Researcher: The target is RNA pyrophosphohydrolase from Campylobacter jejuni subsp. doylei.

Target sequence: MENEKNYRPNVAAIVLSSSYPFECKIFIAKRSDMDNIWQFPQGGIDKGESAKNALFRELKEEIGTDEVEIIAEYPEWLSYDFPGKIVKKMYPYDGQIQKYFLVRLKHGATININTKHPEFDDYQFVSVKQIFEMINHFKKNIYVKVIKYFEEKGYI

Starting minibinder: SYEEELEEEYSAMTRKELVKKLKADLMIDLKDFLGDEEDIDEVLDDVEKMSKAEPIKDLVKLYVTSFQ

Co-folded model of the target and the binder:
Amino acid sequence: MENEKNYRPNVAAIVLSSSYPFECKIFIAKRSDMDNIWQFPQGGIDKGESAKNALFRELKEEIGTDEVEIIAEYPEWLSYDFPGKIVKKMYPYDGQIQKYFLVRLKHGATININTKHPEFDDYQFVSVKQIFEMINHFKKNIYVKVIKYFEEKGYI
Amino acid sequence: SYEEELEEEYSAMTRKELVKKLKADLMIDLKDFLGDEEDIDEVLDDVEKMSKAEPIKDLVKLYVTSFQ
């Protein structure tokens, strides 16, 4: 019987354009290593690193800028498990646990996805409705949950 | 519920469609976790073997409960 699960800690960012709150458009990017997969920026938290420091580091690494203002945080860490029969192949991790931040690009911040080790090869700023139409993978459930929370709280 | 919607969607799929979708979802994390193409291929081969051995209702149940 499992008594504990080993989750890889991770941060994810919902990045609003600098025109927020006058427009509510959200950054979404297409992975360079997969065909037609769109996602929010995300990445692992290094040993000894805070979630906020990881957020700024990952944004700089993935979208070329850390010039953002944190608007809100999803109040809980969100975990998901890998398929049970495959977990041992993903050793040491049973799943991932993510902290979600809602951020806004500062005025004048410049997106550059042509970074040293590009994660993405395209990006868009789109409406919430368009986000839900573009996501066709397992993270859609998590994205819907987080976005609906921020909508209910009045941030978006 | 979202889980009920997934179960309906996955139950309407053929075994080949369901296995293809599971592999695509796994690839998202596999590419982040594993840097070696040979390691990724090994996991995908194991998924293929498991998919042939399991009744399709059990594959649907596995997928509905995964990534939760």

Modeller: All structures and outcomes here are computed rather than measured, with each effect drawn from a comparison of predicted interfaces.

Researcher: What does Lys61His, in the binder's fourth helix, do?

Modeller: Predicted affinity falls sharply. Lys61 has no stable contact with the target, yet the histidine variant cannot be placed reliably, so the contacts offer no explanation. The starting sequence remains the working design.

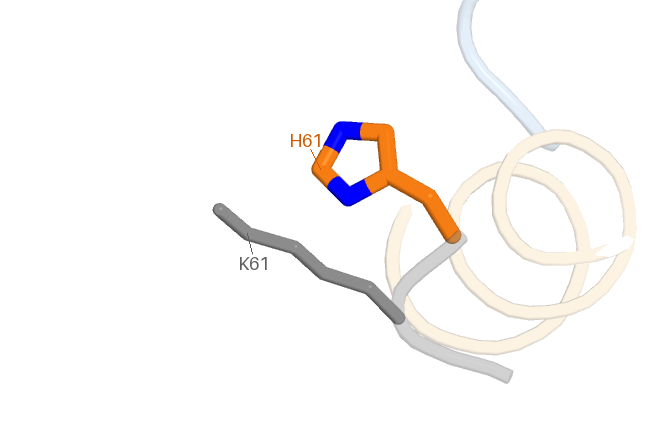
Lys61His overlaid on the earlier pose, old side chain gray and new orange; target residues, blue in the close-ups, are too distant to appear here. Throughout, dashed lines are the polar contacts of just the one model drawn; a bond that most other predictions lack is treated as absent in the text.

Researcher: And Asp32Asn, in helix 2?

Modeller: Predicted binding is greatly reduced. Asp32 forms a salt bridge with the target's Arg31, though it also lies near the target's like-charged Glu119. Asparagine keeps the size but removes the charge, and the binding mode becomes uncertain, suggesting that the attraction outweighs the repulsion.

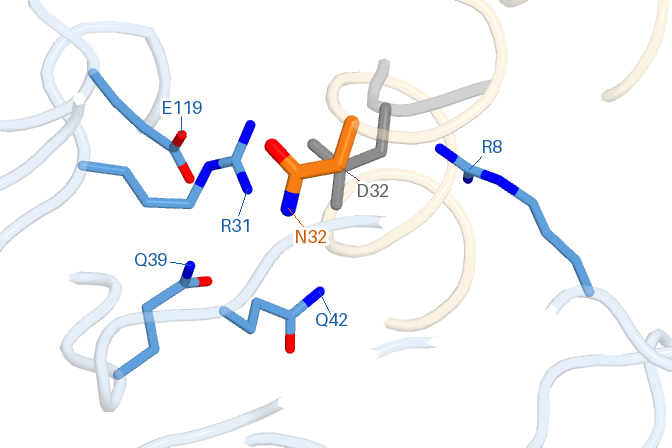
Asp32Asn with target residues Arg8, Arg31, Gln39, Gln42 and Glu119.

Researcher: What about Lys31Ile in helix 2 together with Phe67Ile in helix 4?

Modeller: The pair is predicted to bind far more weakly, with no dependable placement. Lys31 hydrogen-bonds to the backbone of target Asp33 and touches Met34, while Phe67 rests against the target's Tyr80, Pro83 and Phe138. Losing either the polar group or the broad ring could be responsible.

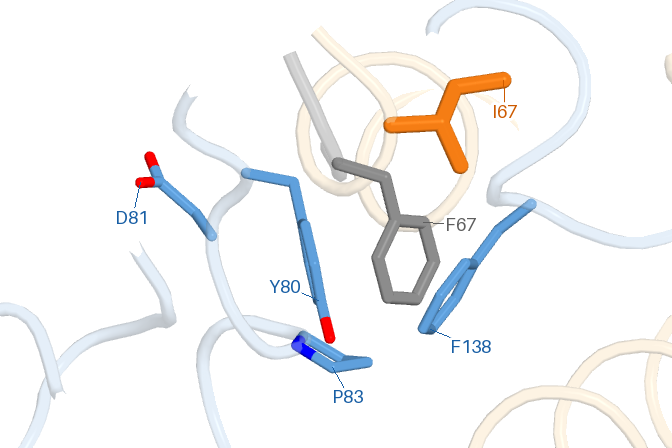
Phe67Ile with target residues Tyr80, Asp81, Pro83 and Phe138.

Researcher: How does Gln68Asn, at the binder's C-terminus, fare?

Modeller: Predicted affinity falls steeply, and the complex is poorly defined. Gln68 makes a backbone-to-backbone hydrogen bond with target Asp81. Asparagine could make that too, so the contact does not account for the loss.

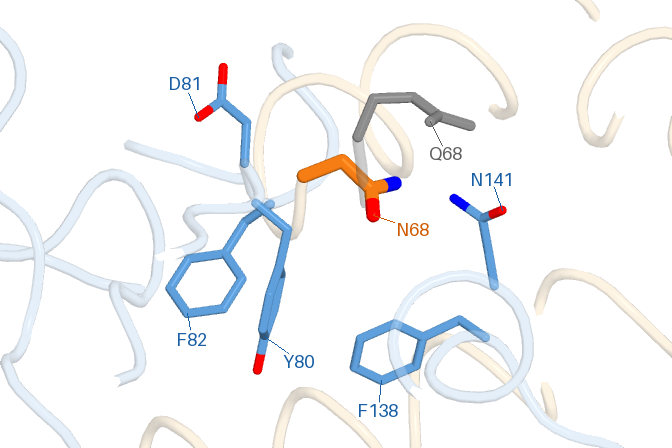
Gln68Asn overlaid on the earlier pose, with target residues including Tyr80, Asp81 and Phe82.

Researcher: What happens with Asp25Leu, in helix 2?

Modeller: Predicted binding is much reduced. Asp25 lies against the target's His137 and Phe138 and hydrogen-bonds to the latter's backbone. A leucine side chain cannot supply that bond, which may be why the variant finds no convincing position.

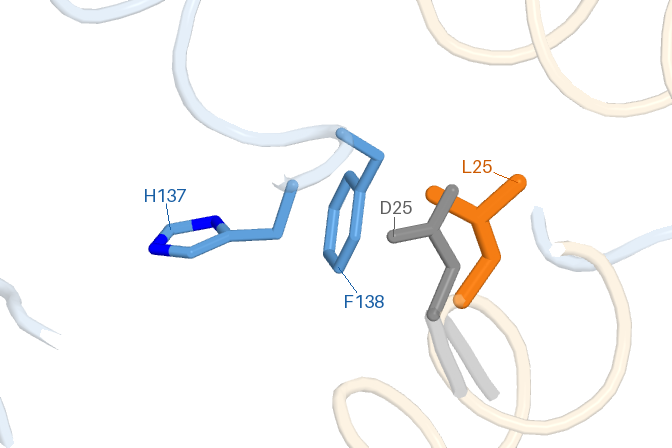
Asp25Leu overlaid on the earlier pose, with target residues His137 and Phe138.

Researcher: And Phe33Val, in the same helix?

Modeller: Predicted affinity rises, making this the first substitution to enter the working design. Phe33 contacts the target's Arg8, Phe82, Met90, Tyr93 and Gln96, whereas valine keeps only Arg8 and Met90. The smaller hydrophobic side chain may let helix 2 settle differently: the binder's neighbouring Asp32 now pairs with target Arg8 instead of Arg31.

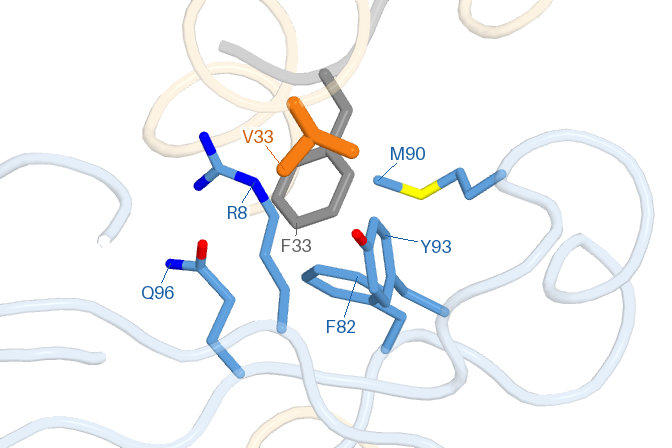
Phe33Val with target residues Arg8, Phe82, Met90, Tyr93 and Gln96.

Researcher: With Val33 in place, what does Asp32Glu do?

Modeller: Predicted binding is essentially unchanged, so the working design keeps aspartate. Both acids form a salt bridge with target Arg8 and hydrogen bonds with Asn10 and Gln42. The longer glutamate reaches the backbone of target Gly44, but its own backbone no longer bonds to Arg8, apparently an even trade.

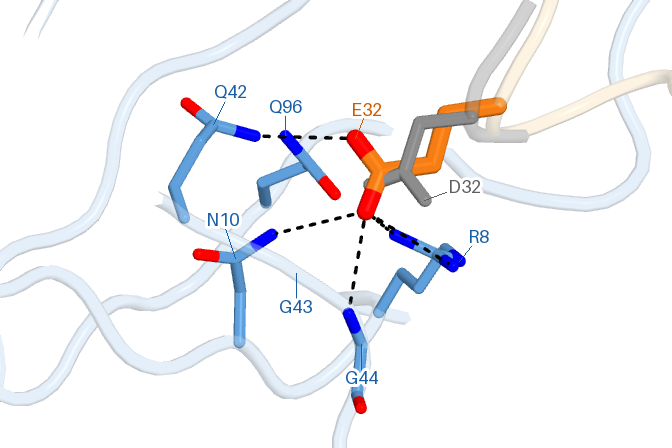
Asp32Glu with target residues including Arg8, Asn10, Gln42 and Gly44.

Researcher: What if Asp32Glu comes with Asp58Ser, in helix 4?

Modeller: That design is predicted to bind far more tightly, and both substitutions are carried forward. The binder's Asp58 has no lasting contact, whereas serine sits against target Pro83. Glu32 keeps the salt bridge to target Arg8 and bonds to the Gly44 backbone, though it loses the Asn10 and Gln42 bonds and approaches the target's like-charged Glu58.

Helix 4 also changes partners: binder Leu62 gains target Phe138, Ser66 leaves Pro83, and Phe67 loses its backbone bond to Asp81. Since Asp32Glu alone makes little difference, the gain probably comes from serine, alone or in concert with glutamate. A small, neutral side chain may suit the nonpolar proline ring better than a charge does.

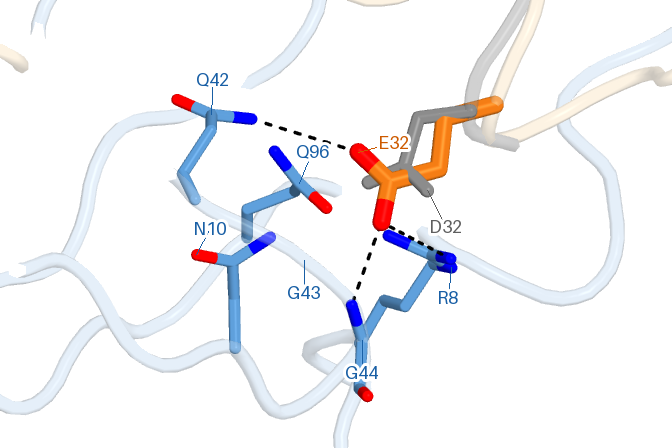
Asp32Glu with target residues including Arg8, Gly43 and Gly44.

Researcher: What comes of Met27Asn in helix 2 plus Asp46Trp in helix 3?

Modeller: There is a large fall in predicted affinity, and no clear binding mode. Met27 leans on target Met34 and bonds through its backbone to Arg31, while Asp46 has no consistent partner in this design. Lost hydrophobic contact or tryptophan's bulk might matter, but the trial cannot separate them.

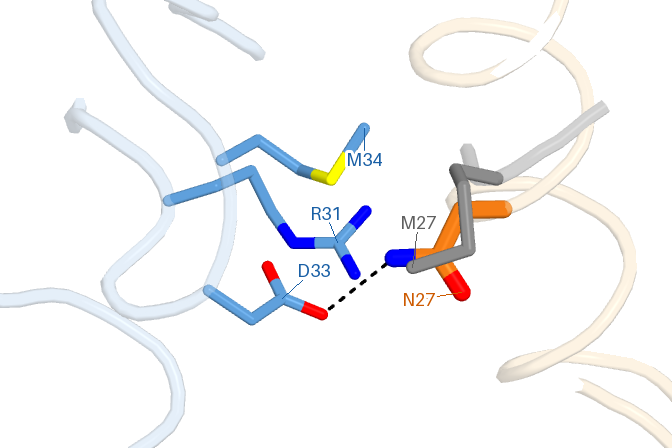
Met27Asn with target residues Arg31, Asp33 and Met34.

Researcher: And Tyr63Leu, in helix 4?

Modeller: Predicted binding is strongly reduced. Tyr63 lies against the target's His137 and Phe138, hydrogen-bonds to the Phe138 backbone, and uses its own backbone to bond to Asn141. Leucine lacks both ring and hydroxyl, a plausible reason why the binder's placement becomes doubtful.

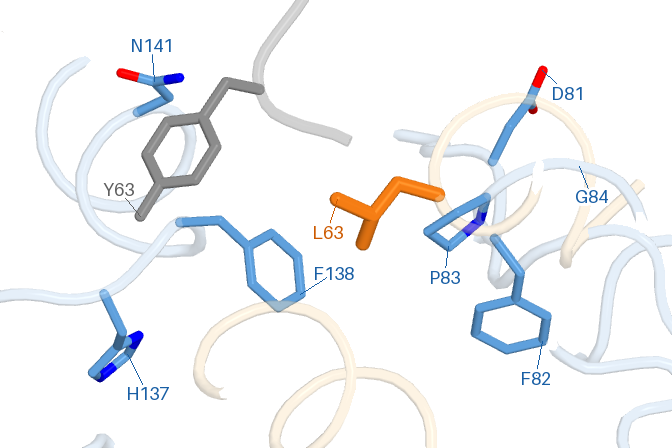
Tyr63Leu overlaid on the earlier pose, with target residues including His137, Phe138 and Asn141.

Researcher: How about Leu30Ala, in helix 2?

Modeller: The variant is predicted to bind much more weakly, without a trustworthy fit. Leu30 makes hydrophobic contact with target Met90, which alanine is probably too short to reach.

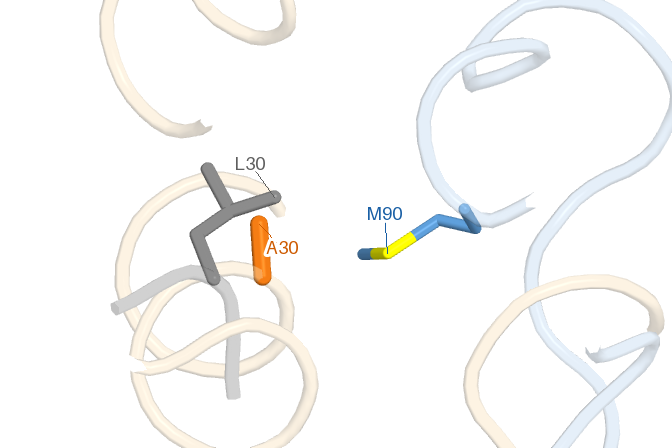
Leu30Ala overlaid on the earlier pose, with target residue Met90.

Researcher: What do Glu32Phe in helix 2 and Gln68Val at the C-terminus do together?

Modeller: Predicted affinity falls a long way, leaving the arrangement unresolved. Phenylalanine cannot replace Glu32's salt bridge to target Arg8 or its bond to Gly44, whereas Gln68 only grazes target Lys145. Losing the acid is a likely cause, but Gln68Asn also hurts in an earlier trial, so either substitution could contribute.

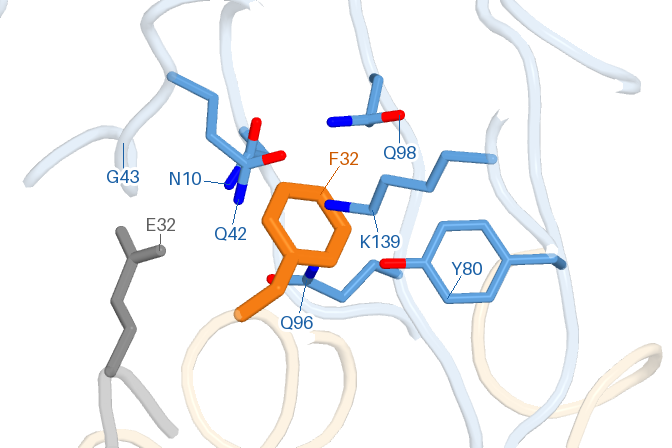
Glu32Phe overlaid on the earlier pose, with target residues including Asn10, Gln42 and Gly43.

Researcher: And Asp46Ile on its own, in helix 3?

Modeller: Predicted binding is heavily reduced, and the binder has no assured position. Asp46 lacks a persistent target contact here, so no lost interaction explains this. With tryptophan also faring badly as part of a pair, the position may disfavor hydrophobic side chains.

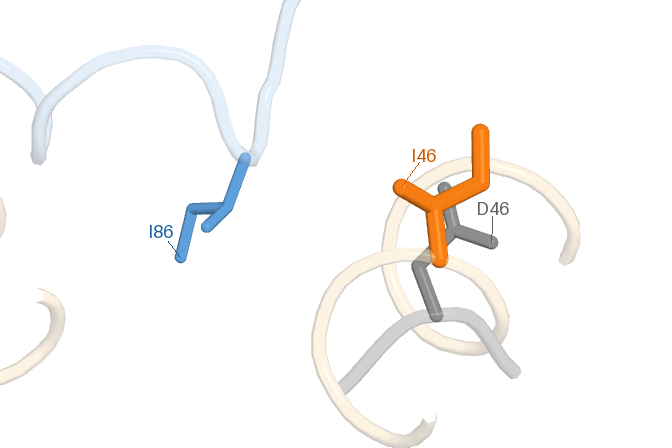
Asp46Ile overlaid on the earlier pose, with target residue Ile86.

Researcher: What is the effect of Phe67Arg, in helix 4?

Modeller: Predicted affinity falls sharply. In the working design, Phe67 rests on target Asn141 and its backbone bonds to Lys145. Arginine yields no reliable complex, perhaps because the ring matters, which would also fit the earlier pair containing Phe67Ile.

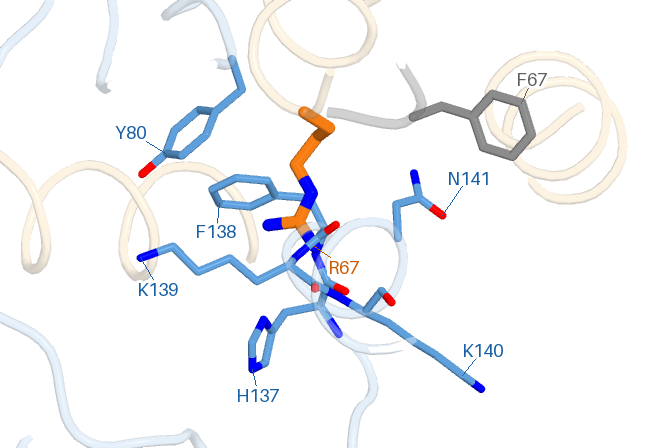
Phe67Arg overlaid on the earlier pose, with target residues including Phe138, Lys140 and Asn141.

Researcher: What about Asp25Phe in helix 2 with Ser66Asn in helix 4?

Modeller: This combination is predicted to bind far more weakly. Phe25 touches the target's Tyr80, Pro83 and Phe138 but gives up aspartate's bond to the Phe138 backbone. Asn66 keeps target Ile142 and adds Tyr80 and Phe138, but loses serine's bond to Asn141. Binder Leu62 also parts from Phe138, and Tyr63 from His137 and Asn141. The new packing seems not to repay these losses, though neither substitution can be singled out.

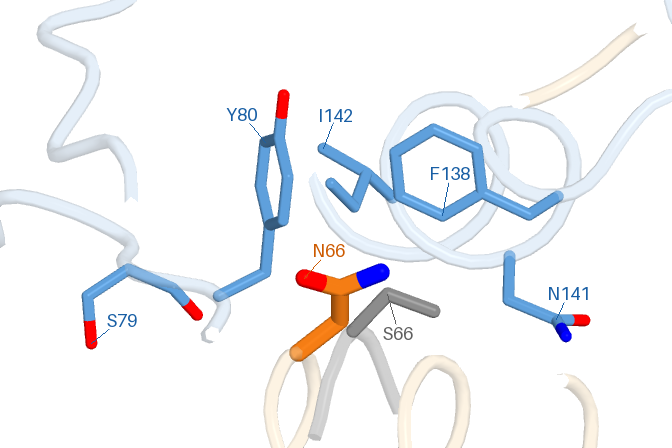
Ser66Asn with target residues Ser79, Tyr80, Phe138, Asn141 and Ile142.

Researcher: What does Lys61His, in helix 4, do in the present working design?

Modeller: Predicted binding is improved, and histidine is kept. Here Lys61 touches target Asp81 and sits near the target's like-charged Lys5. Histidine retains Asp81, adds Pro83 and hydrogen-bonds to the Phe82 backbone; being mostly neutral, it probably eases the repulsion too. Elsewhere, binder Asp29 gains contact with target Gln96, and Ser66 with Phe138. The contrast with the first trial plausibly arises because position 61 now lies at the interface.

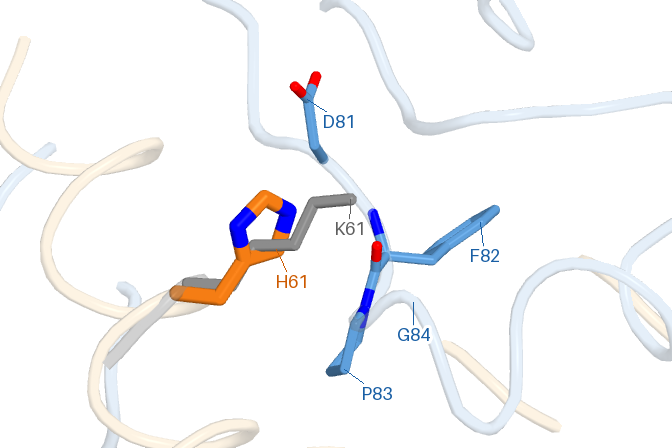
Lys61His with target residues Asp81, Phe82, Pro83 and Gly84.

Researcher: Which design is best overall?

Modeller: The one carrying Asp32Glu, Phe33Val, Asp58Ser and Lys61His. It is predicted to bind far more tightly than the start, and its interface is modelled with confidence.

Final sequence: SYEEELEEEYSAMTRKELVKKLKADLMIDLKEVLGDEEDIDEVLDDVEKMSKAEPIKSLVHLYVTSFQ

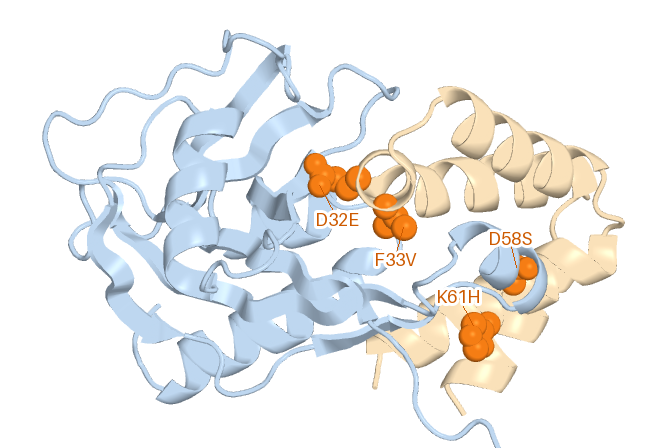
The whole final complex, with the target pale blue, the binder pale orange and side chains that differ from the start as orange spheres.

Researcher: What does this target want from a binder?

Modeller: The predictions favor an interface carried mainly by binder helices 2 and 4. On helix 2, they favor an acid at 32 for target Arg8, leucine at 30 and the compact valine at 33 against Met90, and aspartate at 25 for the Phe138 backbone. Binder Ile28 lies against target Met34 and Phe138, and Asp29 pairs with Lys139, though neither is varied.

On helix 4, they favor a small neutral residue at 58 and, in that setting, histidine at 61, facing the target's Asp81 to Pro83 stretch. Aromatic residues at 63 and 67, and probably serine at 66, suit the surface around target Phe138 and Asn141.

They argue against removing the charge at 32, shortening Leu30 to alanine, replacing those aromatic rings, or putting hydrophobic residues at 25 or 46. Even Gln68 appears best left alone, so sparse contacts do not guarantee that a position is free to change.